User: The target is the PcfJ domain-containing protein from Avibacterium endocarditidis.

Target sequence: MVERSELWHRRLLEEQQRREDEIHQQQLLKSWDGYIPYYKIKEVEFTALTTGKALYEEGQRMRHCIFTYTERCHAGCYLVFSVKYAEKLGKEVKQHYSTLGLYRNKQNQQWQIEQHRGKSNQSVSQYLEYIAKQFCLVLNDSLCVNNQAKMN

Starting minibinder sequence: GELREEVFEIAKEGLRKFIELSGDKEKAEKYYSELYEILFDVIKEELSEEKANKLAFKIIYRLYMGVAIKRDKEIILERVDRIIEEYLN

Here is the predicted structure of the unmutated complex.
């Protein structure tokens, strides 16, 4: 039979689990500005993931830990894009997915690529690395933080 | 049942590994995906791929985040055991 001290421990564990569940649900509901909702460079498409739920679903689809970045995104320090690449192989088209993460450099407010990973945290091709760098330039140009703020 | 026990044993090994890798973000994130695939492969033999992916994700996330916030091992495993029970019973 459970002793009195063990009953107290069980109750404590159950309350901590309830708290963790509430925190998890709150993470799903968080949202942030993605700045560019969609962009295409050649055959590569970039889609902003702007909610905790979107990161949750990306982590499930891609089997990596991107959902753990929700708080950084909500704080405005990180951005995540889903990347879709349609590779033509003769008559067939092969779809490749990857996840692009960018952090904001606090000193110059520019977005910089932190990581770009395929399914199960695998590396992406040099071509996708190059295209992602071009997208990062587009993102920073479109935001033009100093110019936009001063012109308005 | 048998799958429930197997999944839980894999989760316990995963917890031990995440504790070992604490402080090494790159290795921990790489292991996260490796363990995810292991759990998915084991679970999908008995559940639909959709349910197997959801269960594997819930287990992995709780293990990883539990270590990251320095949660007591017993608390992490009790939560994981309940998650497994929800899906496999």
């Amino acid at each position: 039979m459970v002793e009195r001290s063990e009953l107290w421990h069980r109750r404590l564990l159950e309350e901590q689990q309830r708290r963790e569940d509430e925190i998890h649900q709150q993470q799903l509901l968080k949202s942030w500005d993605g700045y560019i909702p969609y962009y295409k460079i050649k055959e590569v498409e970039f889609t902003a993931l702007t909610t905790g739920k979107a990161l949750y679903e990306e982590g499930q689809r891609m089997r990596h830990c991107i959902f753990t970045y929700t708080e950084r995104c909500h704080a405005g320090c990180y951005l995540v894009f889903s990347v879709k690449y349609a590779e033509k192989l003769g008559k067939e088209v092969k779809q490749h997915y990857s996840t692009l993460g960018l952090y904001r450099n606090k000193q110059n407010q520019q977005w910089q690529i932190e990581q770009h990973r395929g399914k199960s945290n695998q590396s992406v091709s040099q071509y996708l690395e190059y295209i992602a760098k071009q997208f990062c330039l587009v993102l920073n140009d479109s935001l033009c933080v100093n110019n936009q703020a001063k012109m308005n | 049942g048998e799958l429930r026990e197997e999944v839980f044993e894999i989760a316990k090994e995963g917890l031990r590994k995440f504790i070992e890798l604490s402080g090494d973000k790159e290795k921990a994130e790489k292991y996260y995906s490796e363990l995810y695939e292991i759990l998915f492969d084991v679970i999908k033999e008995e559940l639909s791929e959709e349910k197997a992916n959801k269960l594997a994700f819930k287990i992995i996330y709780r293990l990883y985040m539990g270590v990251a916030i320095k949660r007591d091992k017993e608390i992490i495993l009790e939560r994981v055991d309940r998650i497994i029970e929800e899906y496999l019973n």

The structures and binding outcomes here are all predictions, with no affinity measurements behind them.

What happens with F40I in the binder's second helix, where F40 rests against the target's R63?

Advisor: Predicted binding is about the same, so the parent sequence stays. I40 also lies against R63, and the binder's E49 gains a salt bridge to that arginine. An aromatic ring seems unnecessary here.

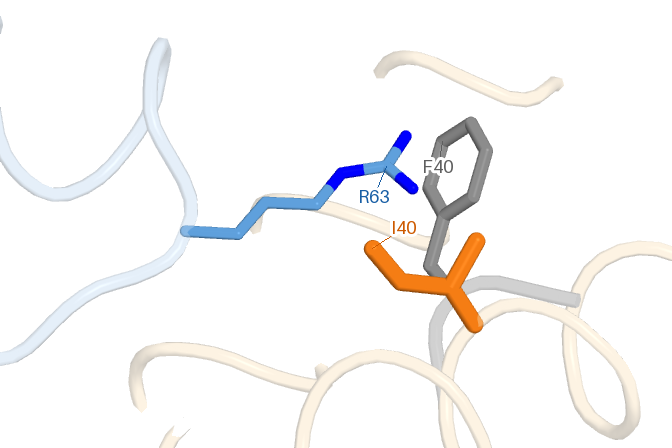
F40I beside the target's R63, with the old side chain in gray, the new one in orange and the target in blue. Throughout, dashed lines are the polar contacts of just the one model drawn; a bond that most other predictions lack is treated as absent in the text.

User: What about Y32N with F57L? Y32 touches the target's H64 and C65, while F57, in helix 3, meets its Y56, G59, Q60 and F67.

Advisor: Predicted binding is far weaker, and the mutant is dropped. It has no reliably modelled position on the target. Losing both rings may strip away central packing, though neither change can be blamed individually.

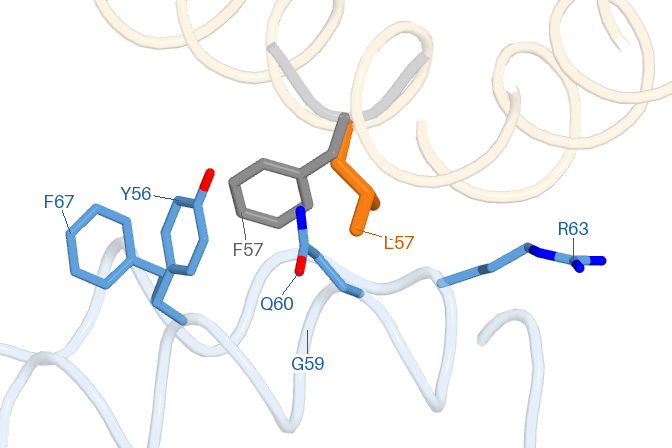
F57L, overlaid on the parent's pose, with the target's Y56, G59, Q60, R63 and F67.

User: In helix 4, R79 contacts the target's Q17 and forms a salt bridge with its D21. How does R79I fare?

Advisor: This mutant has stronger predicted binding and becomes the parent sequence. I79 only grazes Q17 and E20, but the binder's N53 and Y61 gain hydrogen bonds to the target's R63 and H24, respectively. The benefit may come from how the binder settles overall.

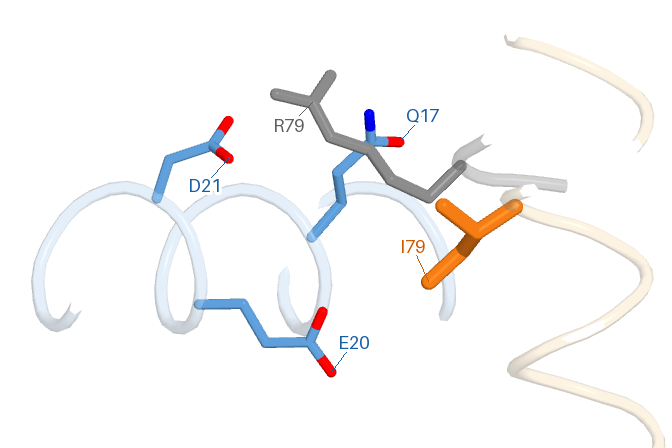
R79I near the target's Q17, E20 and D21.

User: And Y36M with I75L? Y36 lies against the target's R63, and I75 against its Q16.

Advisor: Predicted binding is stronger, so both changes are carried forward. M36 keeps the R63 contact, L75 brushes L13 and Q16, and the binder's F57 now reaches the target's H24. Flexible methionine may fit well along the arginine's carbon chain, but either change could be responsible.

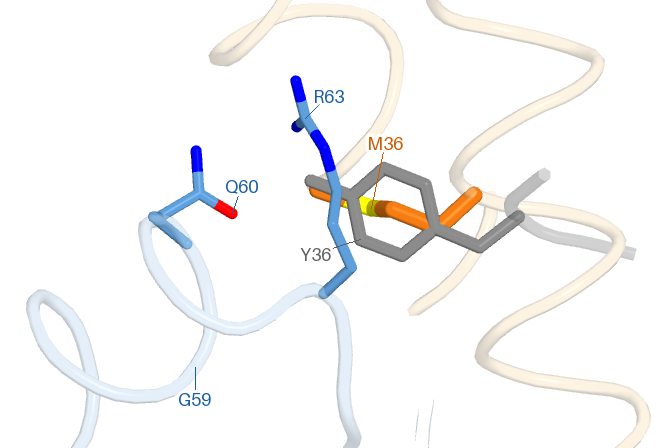
Y36M with the target's G59, Q60 and R63.

User: The binder's R62 forms salt bridges with the target's E20 and D21. What does R62Y do?

Advisor: It makes predicted binding much weaker and is not kept. Y62 sits against E20 and hydrogen-bonds to D21, but a neutral ring probably cannot replace a positive charge beside these acidic residues.

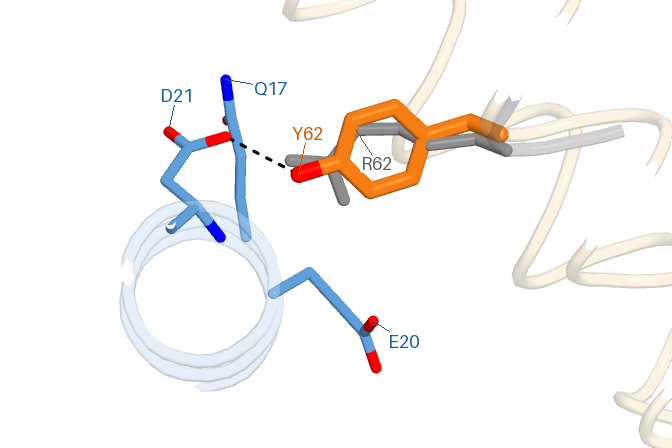
R62Y facing the target's Q17, E20 and D21.

User: How about K54N with I79N? K54 skims the target's Y56 and Q60, and in the parent sequence I79 now rests on its Q16 and Q17.

Advisor: The pair gives far weaker predicted binding and is set aside. N54 hydrogen-bonds to Q60 and N79 still touches Q17, but the binder's R62 loses its bridge to the target's E20. Asparagine may pack less well and form a poorer helix, though the changes are not tested separately.

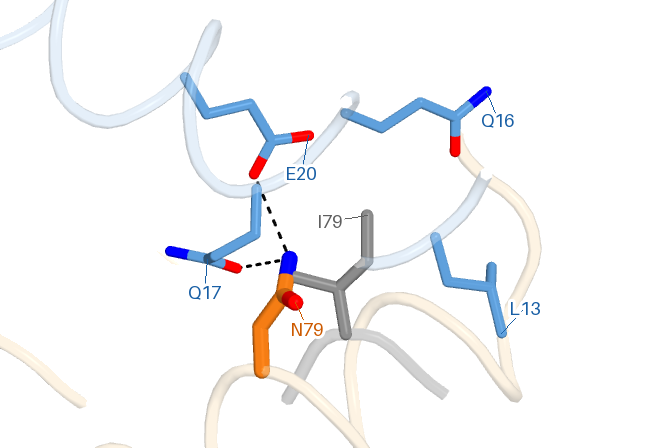
I79N alongside the target's L13, Q16, Q17 and E20.

User: What about Y32H, at the tyrosine that touches the target's H64 and C65?

Advisor: Predicted binding is much weaker, leaving the parent sequence in place. H32 keeps those contacts and even reaches F67. The likely difficulty is burying a smaller, polar ring against this patch.

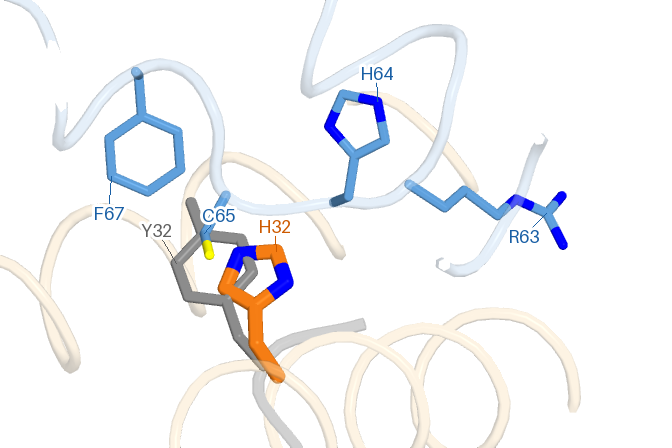
Y32H among the target's R63, H64, C65 and F67.

User: In helix 4, I83 lightly touches the target's Q17, and E86 hydrogen-bonds to it. What follows from I83M with E86P?

Advisor: The result is far weaker predicted binding, and neither change stays. Neither new residue holds a steady target contact, and the binder's F57 loses the target's H24 and F67. Proline may disrupt the helix, although M83 could contribute too.

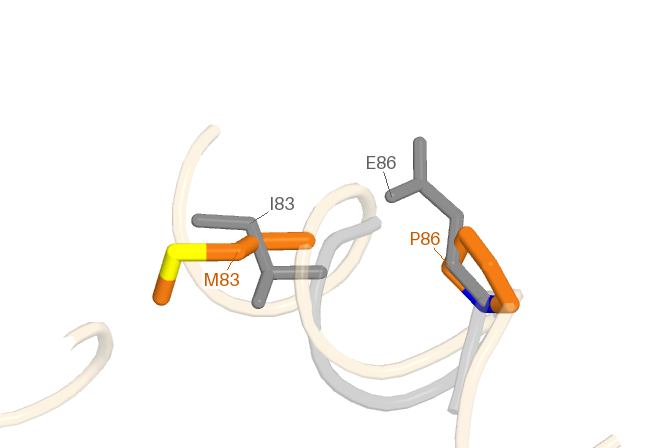
E86P and I83M, with the old binder overlaid on the new pose and no target residue near enough to draw.

User: What if Y32F is combined with F40I? Y32 contacts the target's H64 and C65, and F40 its R63.

Advisor: Predicted binding is stronger, making this the new parent sequence. F32 reaches F67 as well as H64 and C65, I40 stays against R63, and the binder's E49 again bridges to R63. F40I made little difference earlier, which hints that removing the hydroxyl at 32 helps, but this pair cannot establish that.

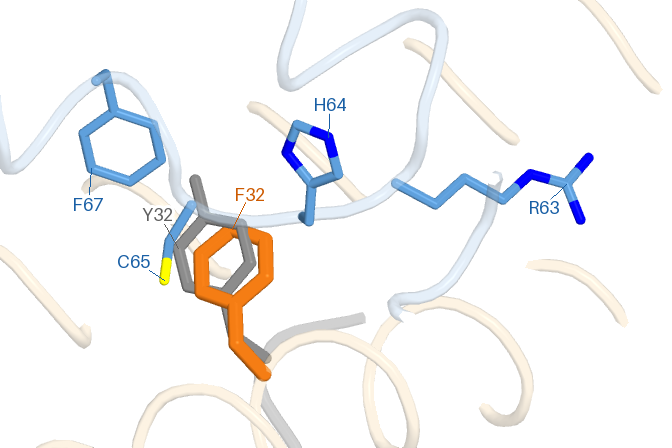
Y32F with the target's R63, H64, C65 and F67.

User: The binder's Y61 hydrogen-bonds to the target's H24 and nestles against H24, Y56 and F67. How does Y61H compare?

Advisor: Predicted binding is essentially unchanged, so Y61 stays. H61 retains the packing without the hydrogen bond, suggesting that the ring contact matters more than that bond.

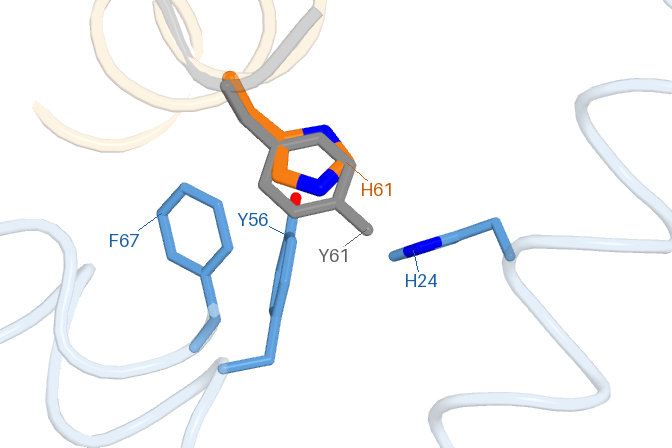
Y61H against the target's H24, Y56 and F67.

User: And E37N? E37 makes a salt bridge with the target's R63 and a hydrogen bond with its S120.

Advisor: With this change, predicted binding is weaker, so E37 is retained. N37 hydrogen-bonds to both residues, but it lacks the negative charge that probably makes glutamate a better partner for R63.

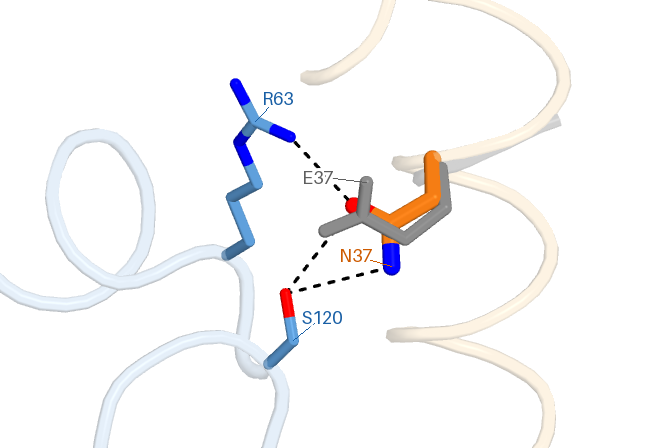
E37N next to the target's R63 and S120.

User: The binder's R82 touches the target's Q17 and forms a salt bridge with its D21. What happens with R82A?

Advisor: There is little difference in predicted binding, and the parent sequence stands. A82 has no lasting target contact. The lost bridge seems dispensable, perhaps because the binder's R62 already pairs with D21.

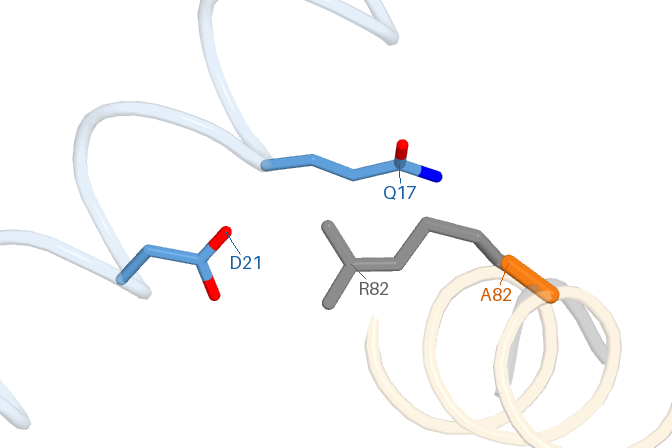
R82A near the target's Q17 and D21.

User: What does F32Y do, with F32 lying against the target's H64, C65 and F67?

Advisor: Predicted binding becomes far weaker, so F32 remains. Y32 keeps H64 and C65 but loses F67, and the binder's Y61 loses its hydrogen bond to the target's H24. This mutant isolates the hydroxyl's cost. Since histidine reached F67 and still fared poorly, the site probably prefers a fully nonpolar ring.

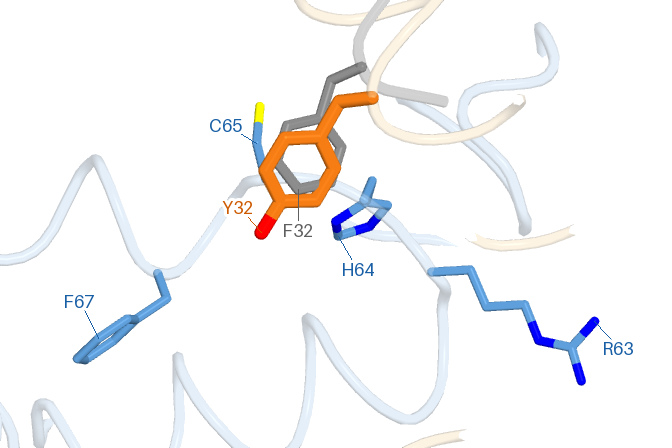
F32Y beside the target's R63, H64, C65 and F67.

User: How about E37L with M65V? E37 pairs with the target's R63 and S120, and M65 leans on its F67.

Advisor: Together they give weaker predicted binding and are discarded. L37 touches R63 without a salt bridge or the bond to S120, while V65 just brushes T68. Losing the charge fits the E37N result, but the shorter side chain at 65 may also matter.

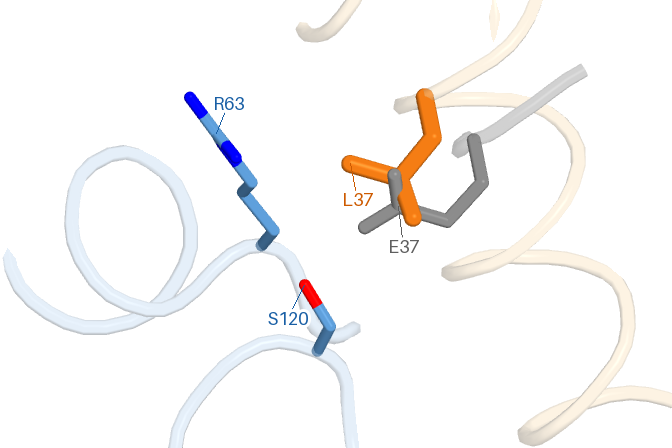
E37L with the target's R63 and S120.

User: What about F32K, replacing the ring that meets the target's H64, C65 and F67?

Advisor: Predicted binding is much weaker, and the change is rejected. No dependable bound arrangement emerges, so there are no new contacts to interpret. A flexible, charged side chain probably suits this spot poorly, consistent with a preference for a nonpolar ring.

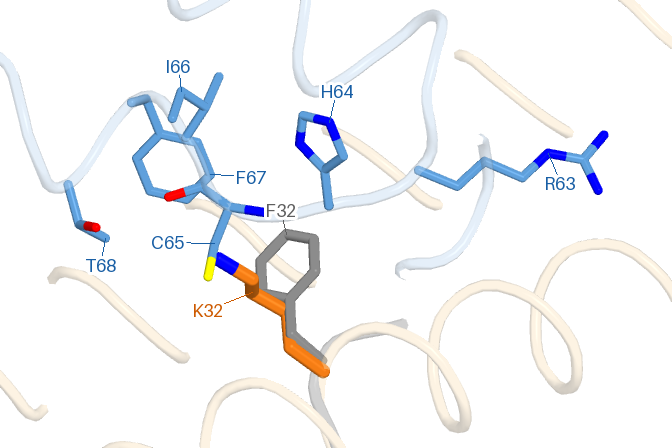
F32K, superimposed on the parent's pose, with the target's R63, H64, C65, I66, F67 and T68.

User: In helix 3, I69 makes only glancing contact with the target's E20. What is the effect of I69R?

Advisor: Stronger predicted binding makes this mutant the parent sequence. R69 lightly touches E20, I23 and Q27. Extra positive charge near the acidic E20 may help, but no new salt bridge appears, and these faint contacts do not clearly explain the gain.

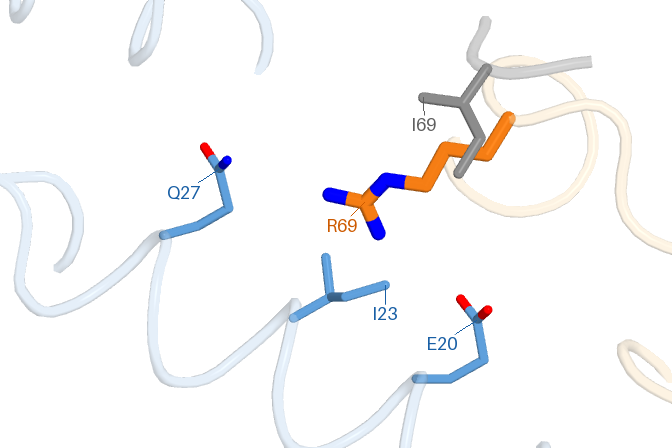
I69R near the target's E20, I23 and Q27.

User: And Y64T, where the binder's Y64 rests against the target's C65 and T68?

Advisor: Predicted binding is about level with the parent sequence, which is kept. T64 merely grazes F67, while the binder's F32 gains contact with the target's R63. The large ring at 64 appears to be optional.

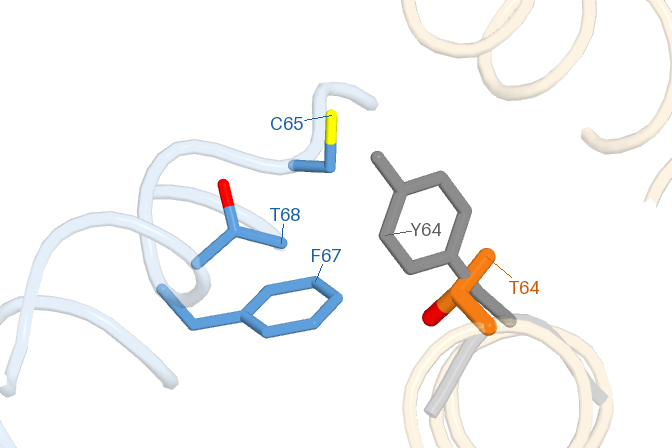
Y64T with the target's C65, F67 and T68.

User: Which design is best overall?

Advisor: It carries Y32F, Y36M, F40I, I69R, I75L and R79I. Its predicted binding is far stronger than the starting design's, and its interface is modelled with confidence.

Final sequence: GELREEVFEIAKEGLRKFIELSGDKEKAEKYFSELMEILIDVIKEELSEEKANKLAFKIIYRLYMGVARKRDKELILEIVDRIIEEYLN

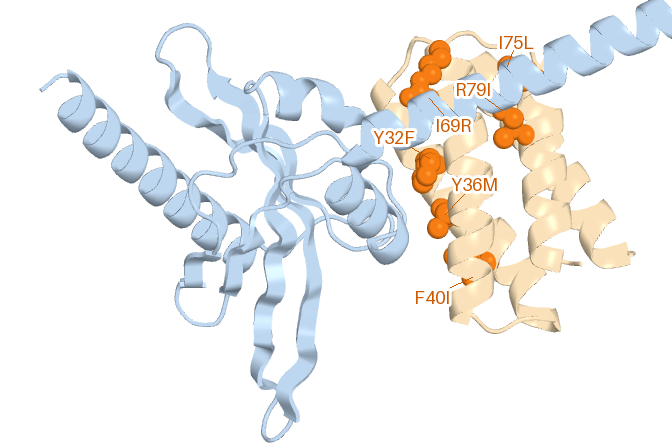
The final complex, with the target in pale blue, the binder in pale orange and the side chains that differ from the start as orange spheres.

User: What does this target want from a binder?

Advisor: The predictions favor a nonpolar ring at binder position 32, against the target's H64, C65 and F67. Phenylalanine does best of the residues tried. The binder's F57 and Y61 extend the aromatic packing over the target's Y56 and F67, though F57 is never changed alone and histidine serves about as well at 61.

They also favor opposite charges at particular sites: the binder's E37 facing the target's R63, and its R62 facing the acidic E20 and D21. Arginine at binder position 69 helps, for less certain reasons. The binder's M36 and I40 supply nonpolar contact along R63, while L75 and I79 lie against the target helix carrying Q17 and E20, with only I79 showing a benefit on its own. The binder's Y64 and R82 can each be shortened at little predicted cost.

The predictions argue against polar or charged side chains at binder position 32 and against removing the charge at 37 or 62. Asparagines at 54 and 79, and proline at 86 with methionine at 83, are also disfavored, though only as pairs.